Minibinder variants against a peptidase S26 domain-containing protein

Target, a peptidase S26 domain-containing protein from Leotiomycetes: MSSRFARLPGRVFNRYYGHPTHLLAATLKTFFLAHVIWEYGYEISPTAGASMMPTFEVIGDYVISSKHYRRGRDIKVGDMVTFRSVTEPGERVIKRVIGLEGDYVLRDTPGSGSDKMIQVPQGHCWVTGDNLDASLDSRIWGPMPMGLIKGKLIAKVLPWSERKWLDNGLQRPELD

Starting design, a 73-residue minibinder: MSERRKRVKELIEKYRGRGGIMDFLIERFDEVVDTKSDEKLHRMIKMLNYYAKYGDKHPIPVQKSWMDNVFND

Predicted complex (target, then binder):
Amino acid sequence: MSSRFARLPGRVFNRYYGHPTHLLAATLKTFFLAHVIWEYGYEISPTAGASMMPTFEVIGDYVISSKHYRRGRDIKVGDMVTFRSVTEPGERVIKRVIGLEGDYVLRDTPGSGSDKMIQVPQGHCWVTGDNLDASLDSRIWGPMPMGLIKGKLIAKVLPWSERKWLDNGLQRPELD
Amino acid sequence: MSERRKRVKELIEKYRGRGGIMDFLIERFDEVVDTKSDEKLHRMIKMLNYYAKYGDKHPIPVQKSWMDNVFND
């Protein structure tokens, strides 16, 4: 059973089709927009390493990150961020933000016998890997400057069967 | 003494000695429990119960805004 409602809006498309300069301009606008989205919007990249297990496997996971959050823009506690490694030049790493400027964090691994609390300095954040035993993070090298943040992870897309949004997993108190 | 002030003092004694974030909070709350308004005491109760429930499983930091809401008038 087919129904032909026919005269759909081919005219909108044909407005550009018969004028090569208009088609060229539309094509260039499309490439420019795609470039802006790629440079300022989103990035797909593989993940590697054990520091974020079990959230990410050692290898094989691909994520989408949003560059809107670069330099720490709009970052909240619990977000996963990418940043330039503070110890290995040229390396980019993924960690979870545990505290923002002014927050009180445990300096050492919870349950390690140390209860020392520190207050995160202005312009910095405190980050850890989800796999505390396998992560070199703020517990080792201290607070991270917010300016090093390149983006926030928003989705895991590969393996496709495991695709999901990467929600903030930390539970917060209701304080109102 | 108000019901909330009595409750805060009960929770402080109940949770004392757990270490970590709980001891940090108790140390600060104990100094001001007798001087803060009922709204501030309510916030103290929520914070103490939160870390009693989730402290070992989800060691979320004590956020600056939470401390400000308790200590700033």
């Amino acid at each position: 059973m087919s129904s032909r409602f026919a005269r759909l809006p081919g005219r909108v498309f044909n407005r550009y089709y018969g004028h090569p300069t208009h088609l060229l301009a539309a094509t260039l606008k499309t490439f420019f927009l795609a470039h802006v989205i790629w440079e300022y919007g989103y990035e797909i990249s593989p993940t590697a390493g054990a520091s974020m297990m079990p959230t990410f496997e050692v290898i094989g996971d691909y994520v989408i990150s949003s560059k809107h959050y670069r330099r720490g823009r709009d970052i909240k506690v619990g977000d996963m961020v990418t940043f330039r490694s503070v110890t290995e030049p040229g390396e980019r790493v993924i960690k979870r933000v545990i505290g923002l400027e002014g927050d009180y964090v445990l300096r050492d691994t919870p349950g390690s016998g140390s209860d020392k609390m520190i207050q995160v300095p202005q312009g910095h954040c405190w980050v850890t890997g989800d796999n505390l035993d396998a992560s070199l993070d703020s517990r080792i090298w201290g607070p991270m400057p917010m300016g090093l943040i390149k983006g926030k992870l928003i989705a895991k897309v590969l393996p496709w069967s495991e695709r999901k949004w990467l929600d903030n997993g930390l539970q917060r108190p209701e304080l109102d | 003494m108000s019901e909330r002030r009595k409750r805060v003092k009960e929770l402080i004694e109940k949770y004392r000695g757990r270490g970590g974030i709980m001891d940090f909070l108790i140390e600060r709350f104990d100094e001001v429990v007798d001087t803060k308004s009922d709204e501030k005491l309510h916030r103290m109760i929520k914070m103490l119960n939160y870390y009693a429930k989730y402290g070992d499983k989800h060691p979320i930091p004590v956020q600056k805004s939470w401390m400000d809401n308790v200590f700033n008038d």

The site on the target combines strand residues, including I98, G102 to L106 and M117, with loop residues around P110 and D115 and a tail running from L170 to D176. The binder's helix 2 lies near target D115 and M117, and helix 3 follows the tail. The loop after helix 3 runs along the strands, and helix 4 reaches both strands and tail.

All structures here, and every verdict on whether a mutation strengthens, weakens or preserves binding, are computed rather than measured. Each candidate is made from the current lead, initially the starting design, and compared with it. Residues belong to the binder unless marked as the target's.

Candidate 1 combines F24Q in helix 2 with M47I in helix 3. F24 rests against target Y104 and M117, and M47 against target L175. With these mutations, the complex is predicted to form less readily. No reliable binding pose emerges. Putting a polar amide on a hydrophobic patch may be costly, but the two effects cannot be separated.

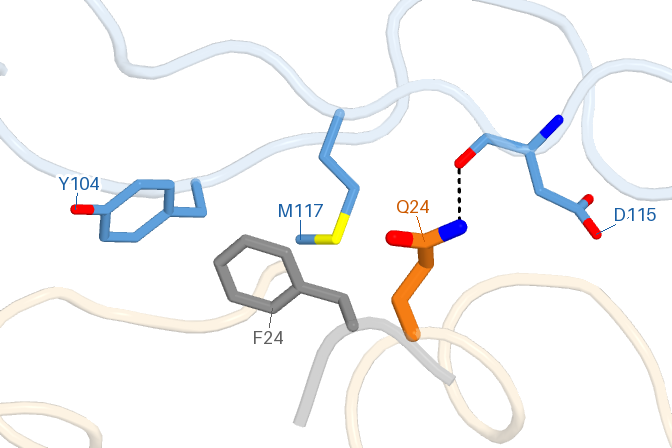
F24Q beside target Y104, D115 and M117, with the old side chain gray, the new one orange and target residues blue. Throughout, dashed lines are the polar contacts of just the one model drawn; the description keeps to bonds found in a majority of the models.

Candidate 2 carries Y50V in helix 3 and V62Y in the loop. Y50 lies along target Q171 to P173 and hydrogen-bonds to the backbone of target Q171, while V62 pairs backbone to backbone with target Y104. This variant is predicted to be a much weaker binder than the current lead. Its placement is uncertain. Valine may be too short to reach the tail, or tyrosine may crowd the strand.

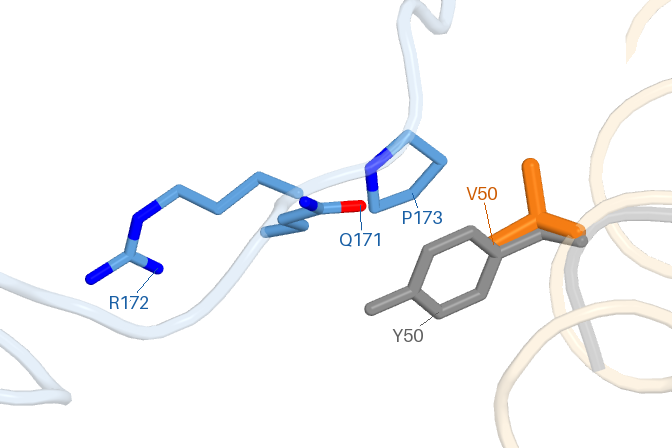
Y50V, overlaid on the earlier pose, with target Q171, R172 and P173.

Candidate 3 makes the loop mutations P61M and Q63N. P61 sits against target V77, I98 and V105, and Q63 against target D103. With this pair, the binder's modelled hold on the target loosens. There is no dependable structure to explain why, though methionine may be too long for the space.

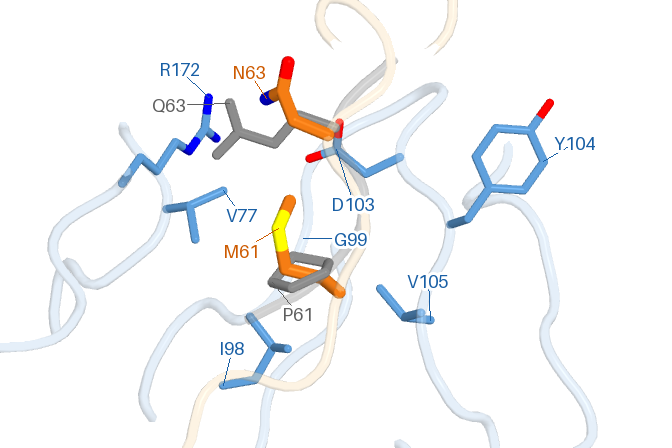
P61M and Q63N among target V77, I98, D103, V105 and R172.

Candidate 4 pairs F24I with K64R in helix 4. F24 covers target Y104 and M117, while K64 touches target G102 and hydrogen-bonds through its backbone to target D103. As a result of these mutations, predicted affinity decreases sharply. The binder cannot be placed with confidence. Either the lost aromatic ring or arginine's broader tip could be responsible.

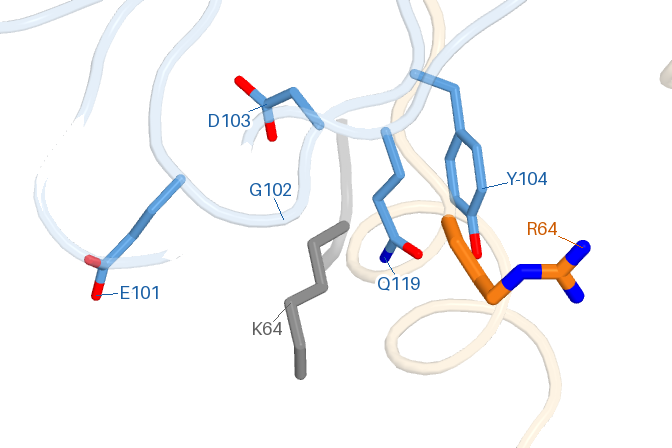
K64R, overlaid on the earlier pose, near target E101, G102 and D103.

Candidate 5 has I21V in helix 2 and Y50H. I21 contacts target L106 and M117, and Y50 lines target Q171 to P173. After both mutations, computed affinity is about the same, and the starting design remains the current lead. Both new residues keep the old contacts, including the hydrogen bond to the backbone of target Q171. This suggests that another polar ring can do tyrosine's job.

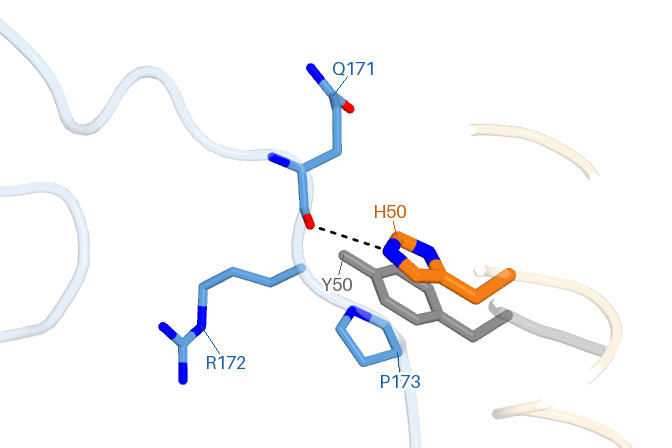
Y50H alongside target Q171, R172 and P173.

Candidate 6 is P61A alone, replacing the proline that meets target V77, I98 and V105. Relative to the current lead, it is predicted to be a far better binder, and the mutation is carried forward. A61 touches target D103 and forms a backbone hydrogen bond with target I98. I60 gains contact with target V77, while V62 loses its packing against target Y104. Alanine has the backbone NH that proline lacks, and its small size probably lets the loop approach the strand closely.

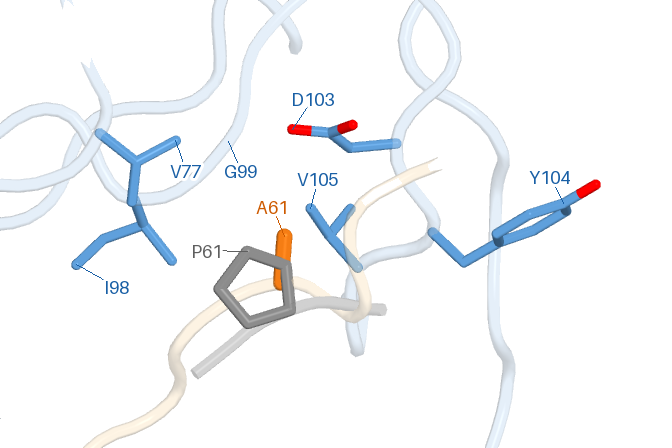
P61A with target V77, I98, D103 and V105.

Candidate 7 introduces K64Y, where lysine meets target G102 and D103. Upon this mutation, the complex is expected to form far less readily. No trustworthy pose is found. Although the old hydrogen bond uses the backbone, the side chain evidently matters. A rigid ring may fit poorly, or the positive charge may be missed near acidic target residues.

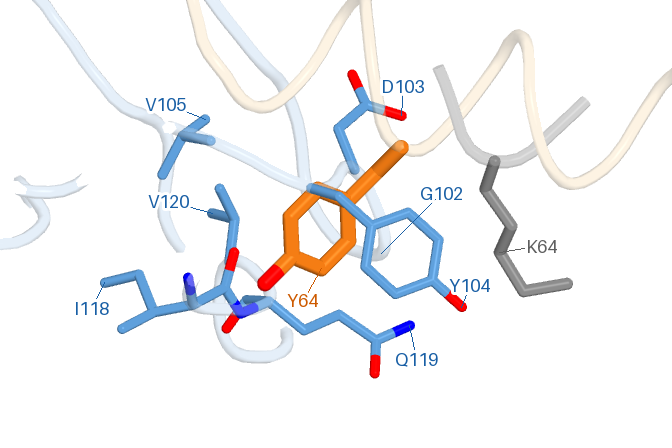
K64Y, overlaid on the earlier pose, near target G102, D103, Y104 and Q119.

Candidate 8 changes helix 3 with M47F and Y54N. M47 contacts target L175, and Y54 contacts target Q171. The variant is modelled as a much weaker binder than the current lead. F47 reaches target P173 as well as L175, but N54 has no lasting contact. Contacts shift elsewhere too, and G20 loses its hydrogen bond to target D115. The added bulk, the missing tyrosine or both may reseat the binder.

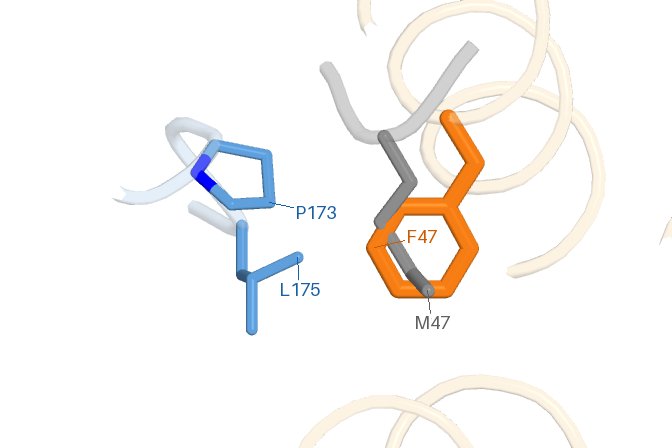
M47F beside target P173 and L175.

Candidate 9 is A61V, at the alanine that bonds to target I98 and touches target D103. With valine, the predicted hold on the target loosens greatly. V61 contacts target I98, D103 and V105, but the backbone hydrogen bond is gone, and I60 leaves target V77 and L170. The branched side chain probably props the loop away from the strand.

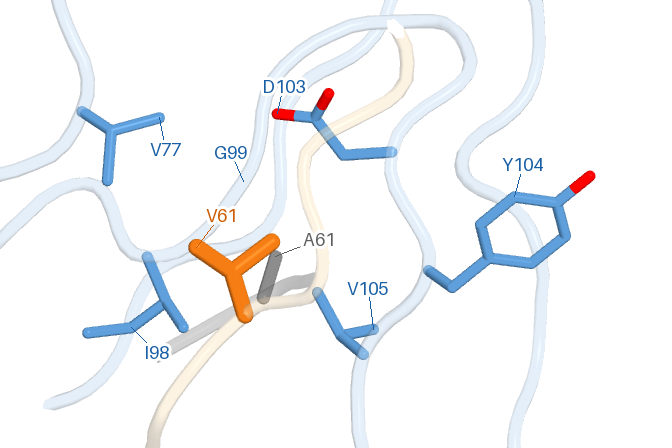
A61V among target V77, I98, D103 and V105.

Candidate 10 combines Y54E and A61D. Y54 leans on target Q171, and A61 lies against target I98 and D103. As a result of the pair, computed affinity decreases steeply. The bound arrangement is unresolved. Both add negative charge to face an acidic site, and aspartate may also suit the close, partly hydrophobic space at position 61 poorly.

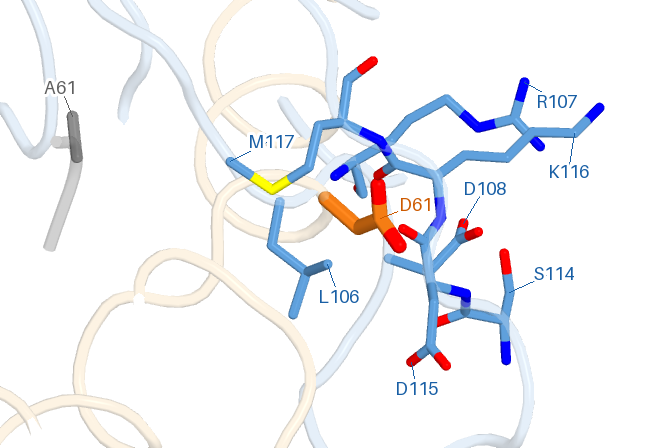
A61D, overlaid on the earlier pose, with target L106, D108, D115 and M117.

Candidate 11 carries G55P in helix 3 and I60T in the loop. G55 only grazes target P110, while I60 nestles against target V77 and L170. After these mutations, predicted affinity is much lower. No pose is secure enough to show new contacts. Proline could distort the helix, and threonine offers less hydrophobic surface.

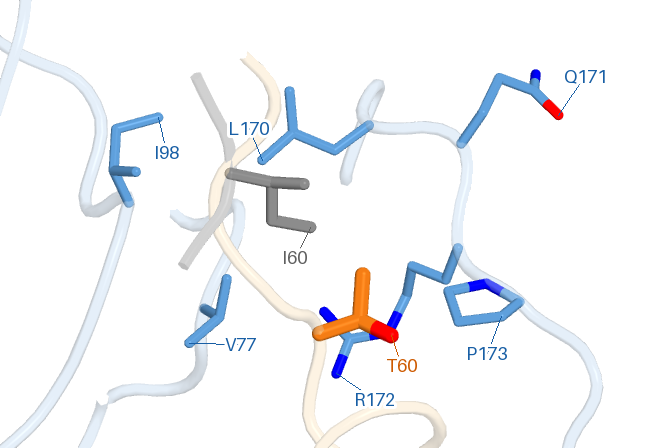
I60T, overlaid on the earlier pose, with target V77, I98 and L170.

Candidate 12 has F24R and A61L. F24 rests on target Y104 and M117, and A61 pairs with the backbone of target I98. Relative to the current lead, the mutations are expected to make a far poorer binder. Its position on the target is unclear. Leucine plausibly crowds the strand, as valine seems to, but a charge in place of F24 may also contribute.

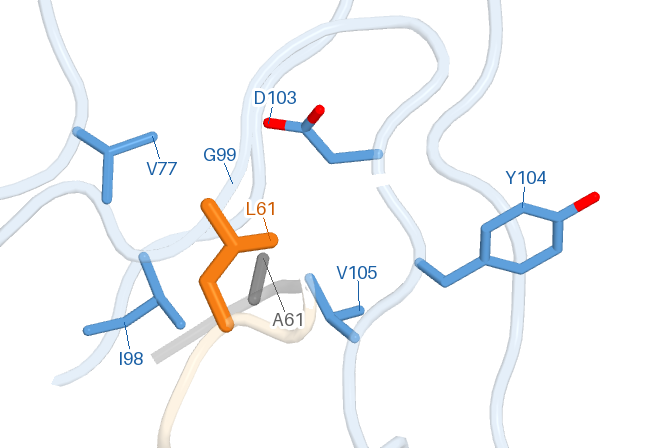
A61L with target V77, I98, D103 and V105.

Candidate 13 is Q63P, at a loop residue touching target D103. Upon this mutation, the complex is predicted to form about as readily, so the current lead stays. P63 meets target R172 instead. P59 gains contact with target I98 and W66 with target R172, while Y50 loses its hold on target Q171 and K46 its packing against target E174. The gains and losses may cancel.

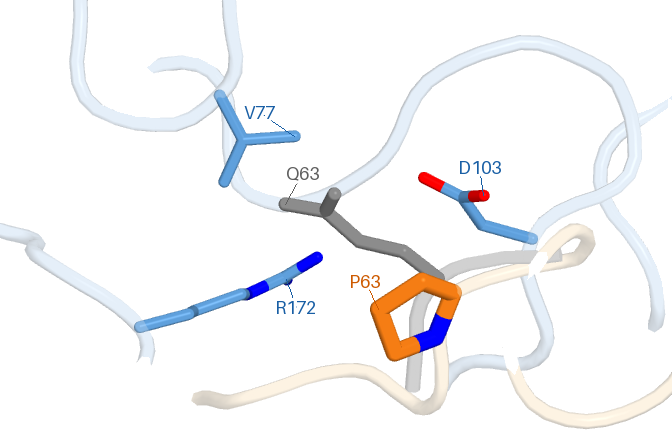
Q63P near target V77, D103 and R172.

Candidate 14 pairs M47D with I60V. M47 lies against target L175, and I60 against target V77 and L170. This variant is computed to be a much weaker binder than the current lead. It has no reliable pose. Aspartate is probably a poor partner for a leucine flanked by acidic residues, and shortening I60 may add to the cost.

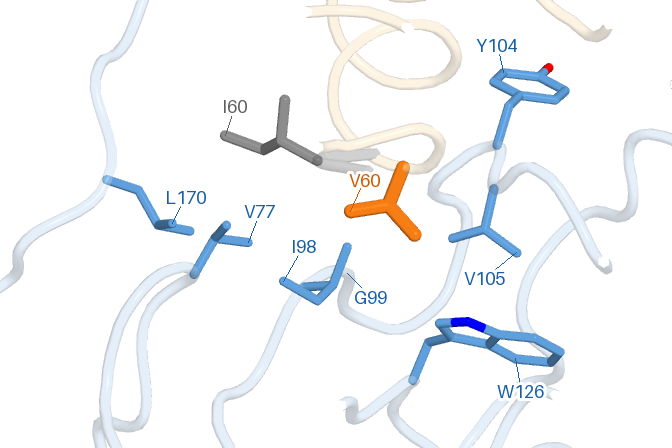
I60V, overlaid on the earlier pose, near target V77, I98, V105 and L170.

Candidate 15 combines K46Q in helix 3 with I60T. K46 touches target E174 and L175 and bonds to the former's backbone, while I60 contacts target V77 and L170. With both mutations, the modelled hold loosens markedly. Q46 keeps the hydrogen bond, but T60 only brushes target I98 and L106, and A61 loses its backbone bond to target I98. This points to an unseated loop, though losing lysine's charge could matter too.

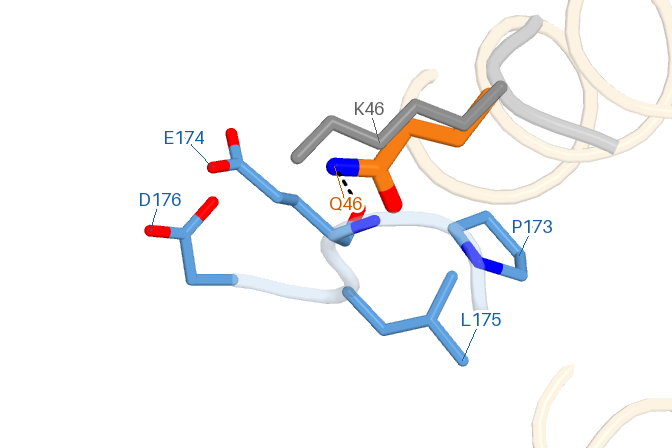
K46Q alongside target P173, E174, L175 and D176.

Candidate 16 carries M47K and, in helix 4, W66M. Both original residues touch target L175, and W66 also covers target P173. As a result of these mutations, expected affinity decreases greatly. The new contacts cannot be established, but either mutation could weaken the hydrophobic surface that cradles the tail.

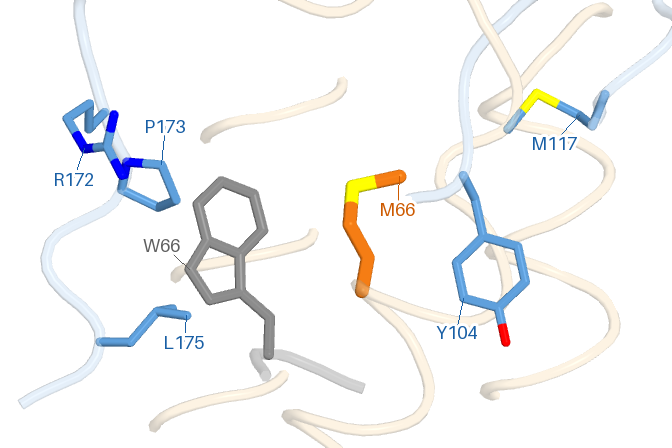
W66M, overlaid on the earlier pose, with target R172, P173 and L175.

Candidate 17 has D23K in helix 2 and H58Y in the loop. D23 sits near the like-charged target D115, and H58 touches target L170. After these mutations, predicted affinity is higher, and both are carried forward. K23 forms a salt bridge with target D115, while Y58 just skims target P110. P59 and A61 gain packing against target I98 as Y50 and I60 shed some contacts. Turning repulsion into attraction is a plausible explanation, although neither mutation is tested alone.

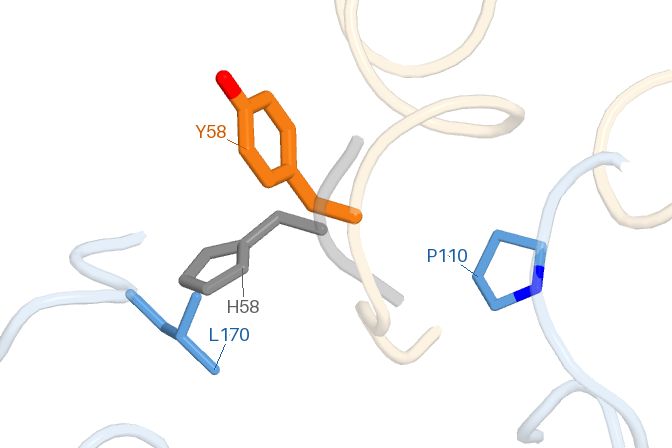
H58Y with target P110 and L170.

Candidate 18 combines Q63P with N69R in helix 4. In the current lead, Q63 lightly touches target V77, D103 and R172, and N69 has no consistent partner. Relative to that design, the pair is predicted to make a better binder, and both mutations are kept. P63 rests on target R172. R69 lies against target L175 and forms a salt bridge with target D176, which R43 now also reaches. Since Q63P alone changes little in candidate 13, the charge pairing is the likelier cause, though that comparison uses a different lead.

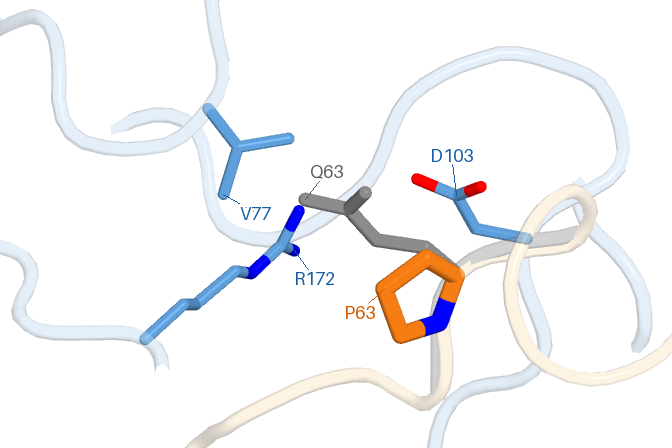
Q63P beside target V77, D103 and R172.

The best design overall is candidate 18: MSERRKRVKELIEKYRGRGGIMKFLIERFDEVVDTKSDEKLHRMIKMLNYYAKYGDKYPIAVPKSWMDRVFND

It carries D23K, H58Y, P61A, Q63P and N69R. Its interface is confidently modelled, and it is predicted to bind far better than the starting design.

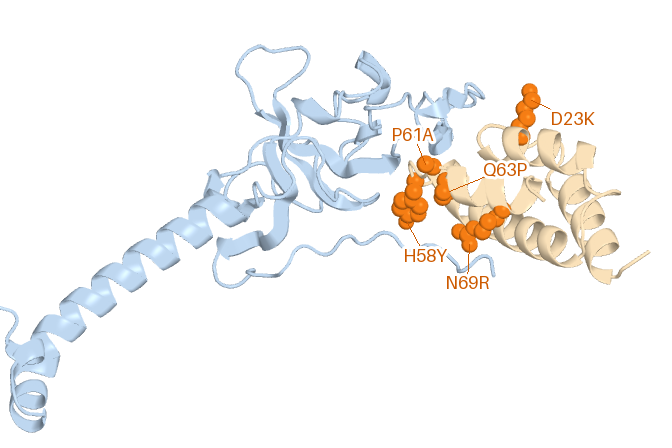
The whole final complex, with the target pale blue, the binder pale orange and side chains that differ from the start as orange spheres.

For this target, the predictions favor a loop that lies close against the strands, with backbone hydrogen bonds from V62 to target Y104 and from K64 to target D103. The clearest preferences are lysine over tyrosine at position 64 and a small alanine over proline or valine at position 61. In the final model A61 still touches target I98, although their backbone bond is no longer evident.

The remaining evidence comes mostly from paired mutations and is less certain. It favors hydrophobic side chains at F24, facing target Y104 and M117, at I60 in the loop, and at M47 and W66, around target L175. Position 50 appears to suit a hydrogen-bonding ring, and positions 23 and 69 suit positive charges facing target D115 and D176. The predictions argue against bulk at position 61, a smaller side chain at position 60, and polar or charged replacements at positions 24 and 47.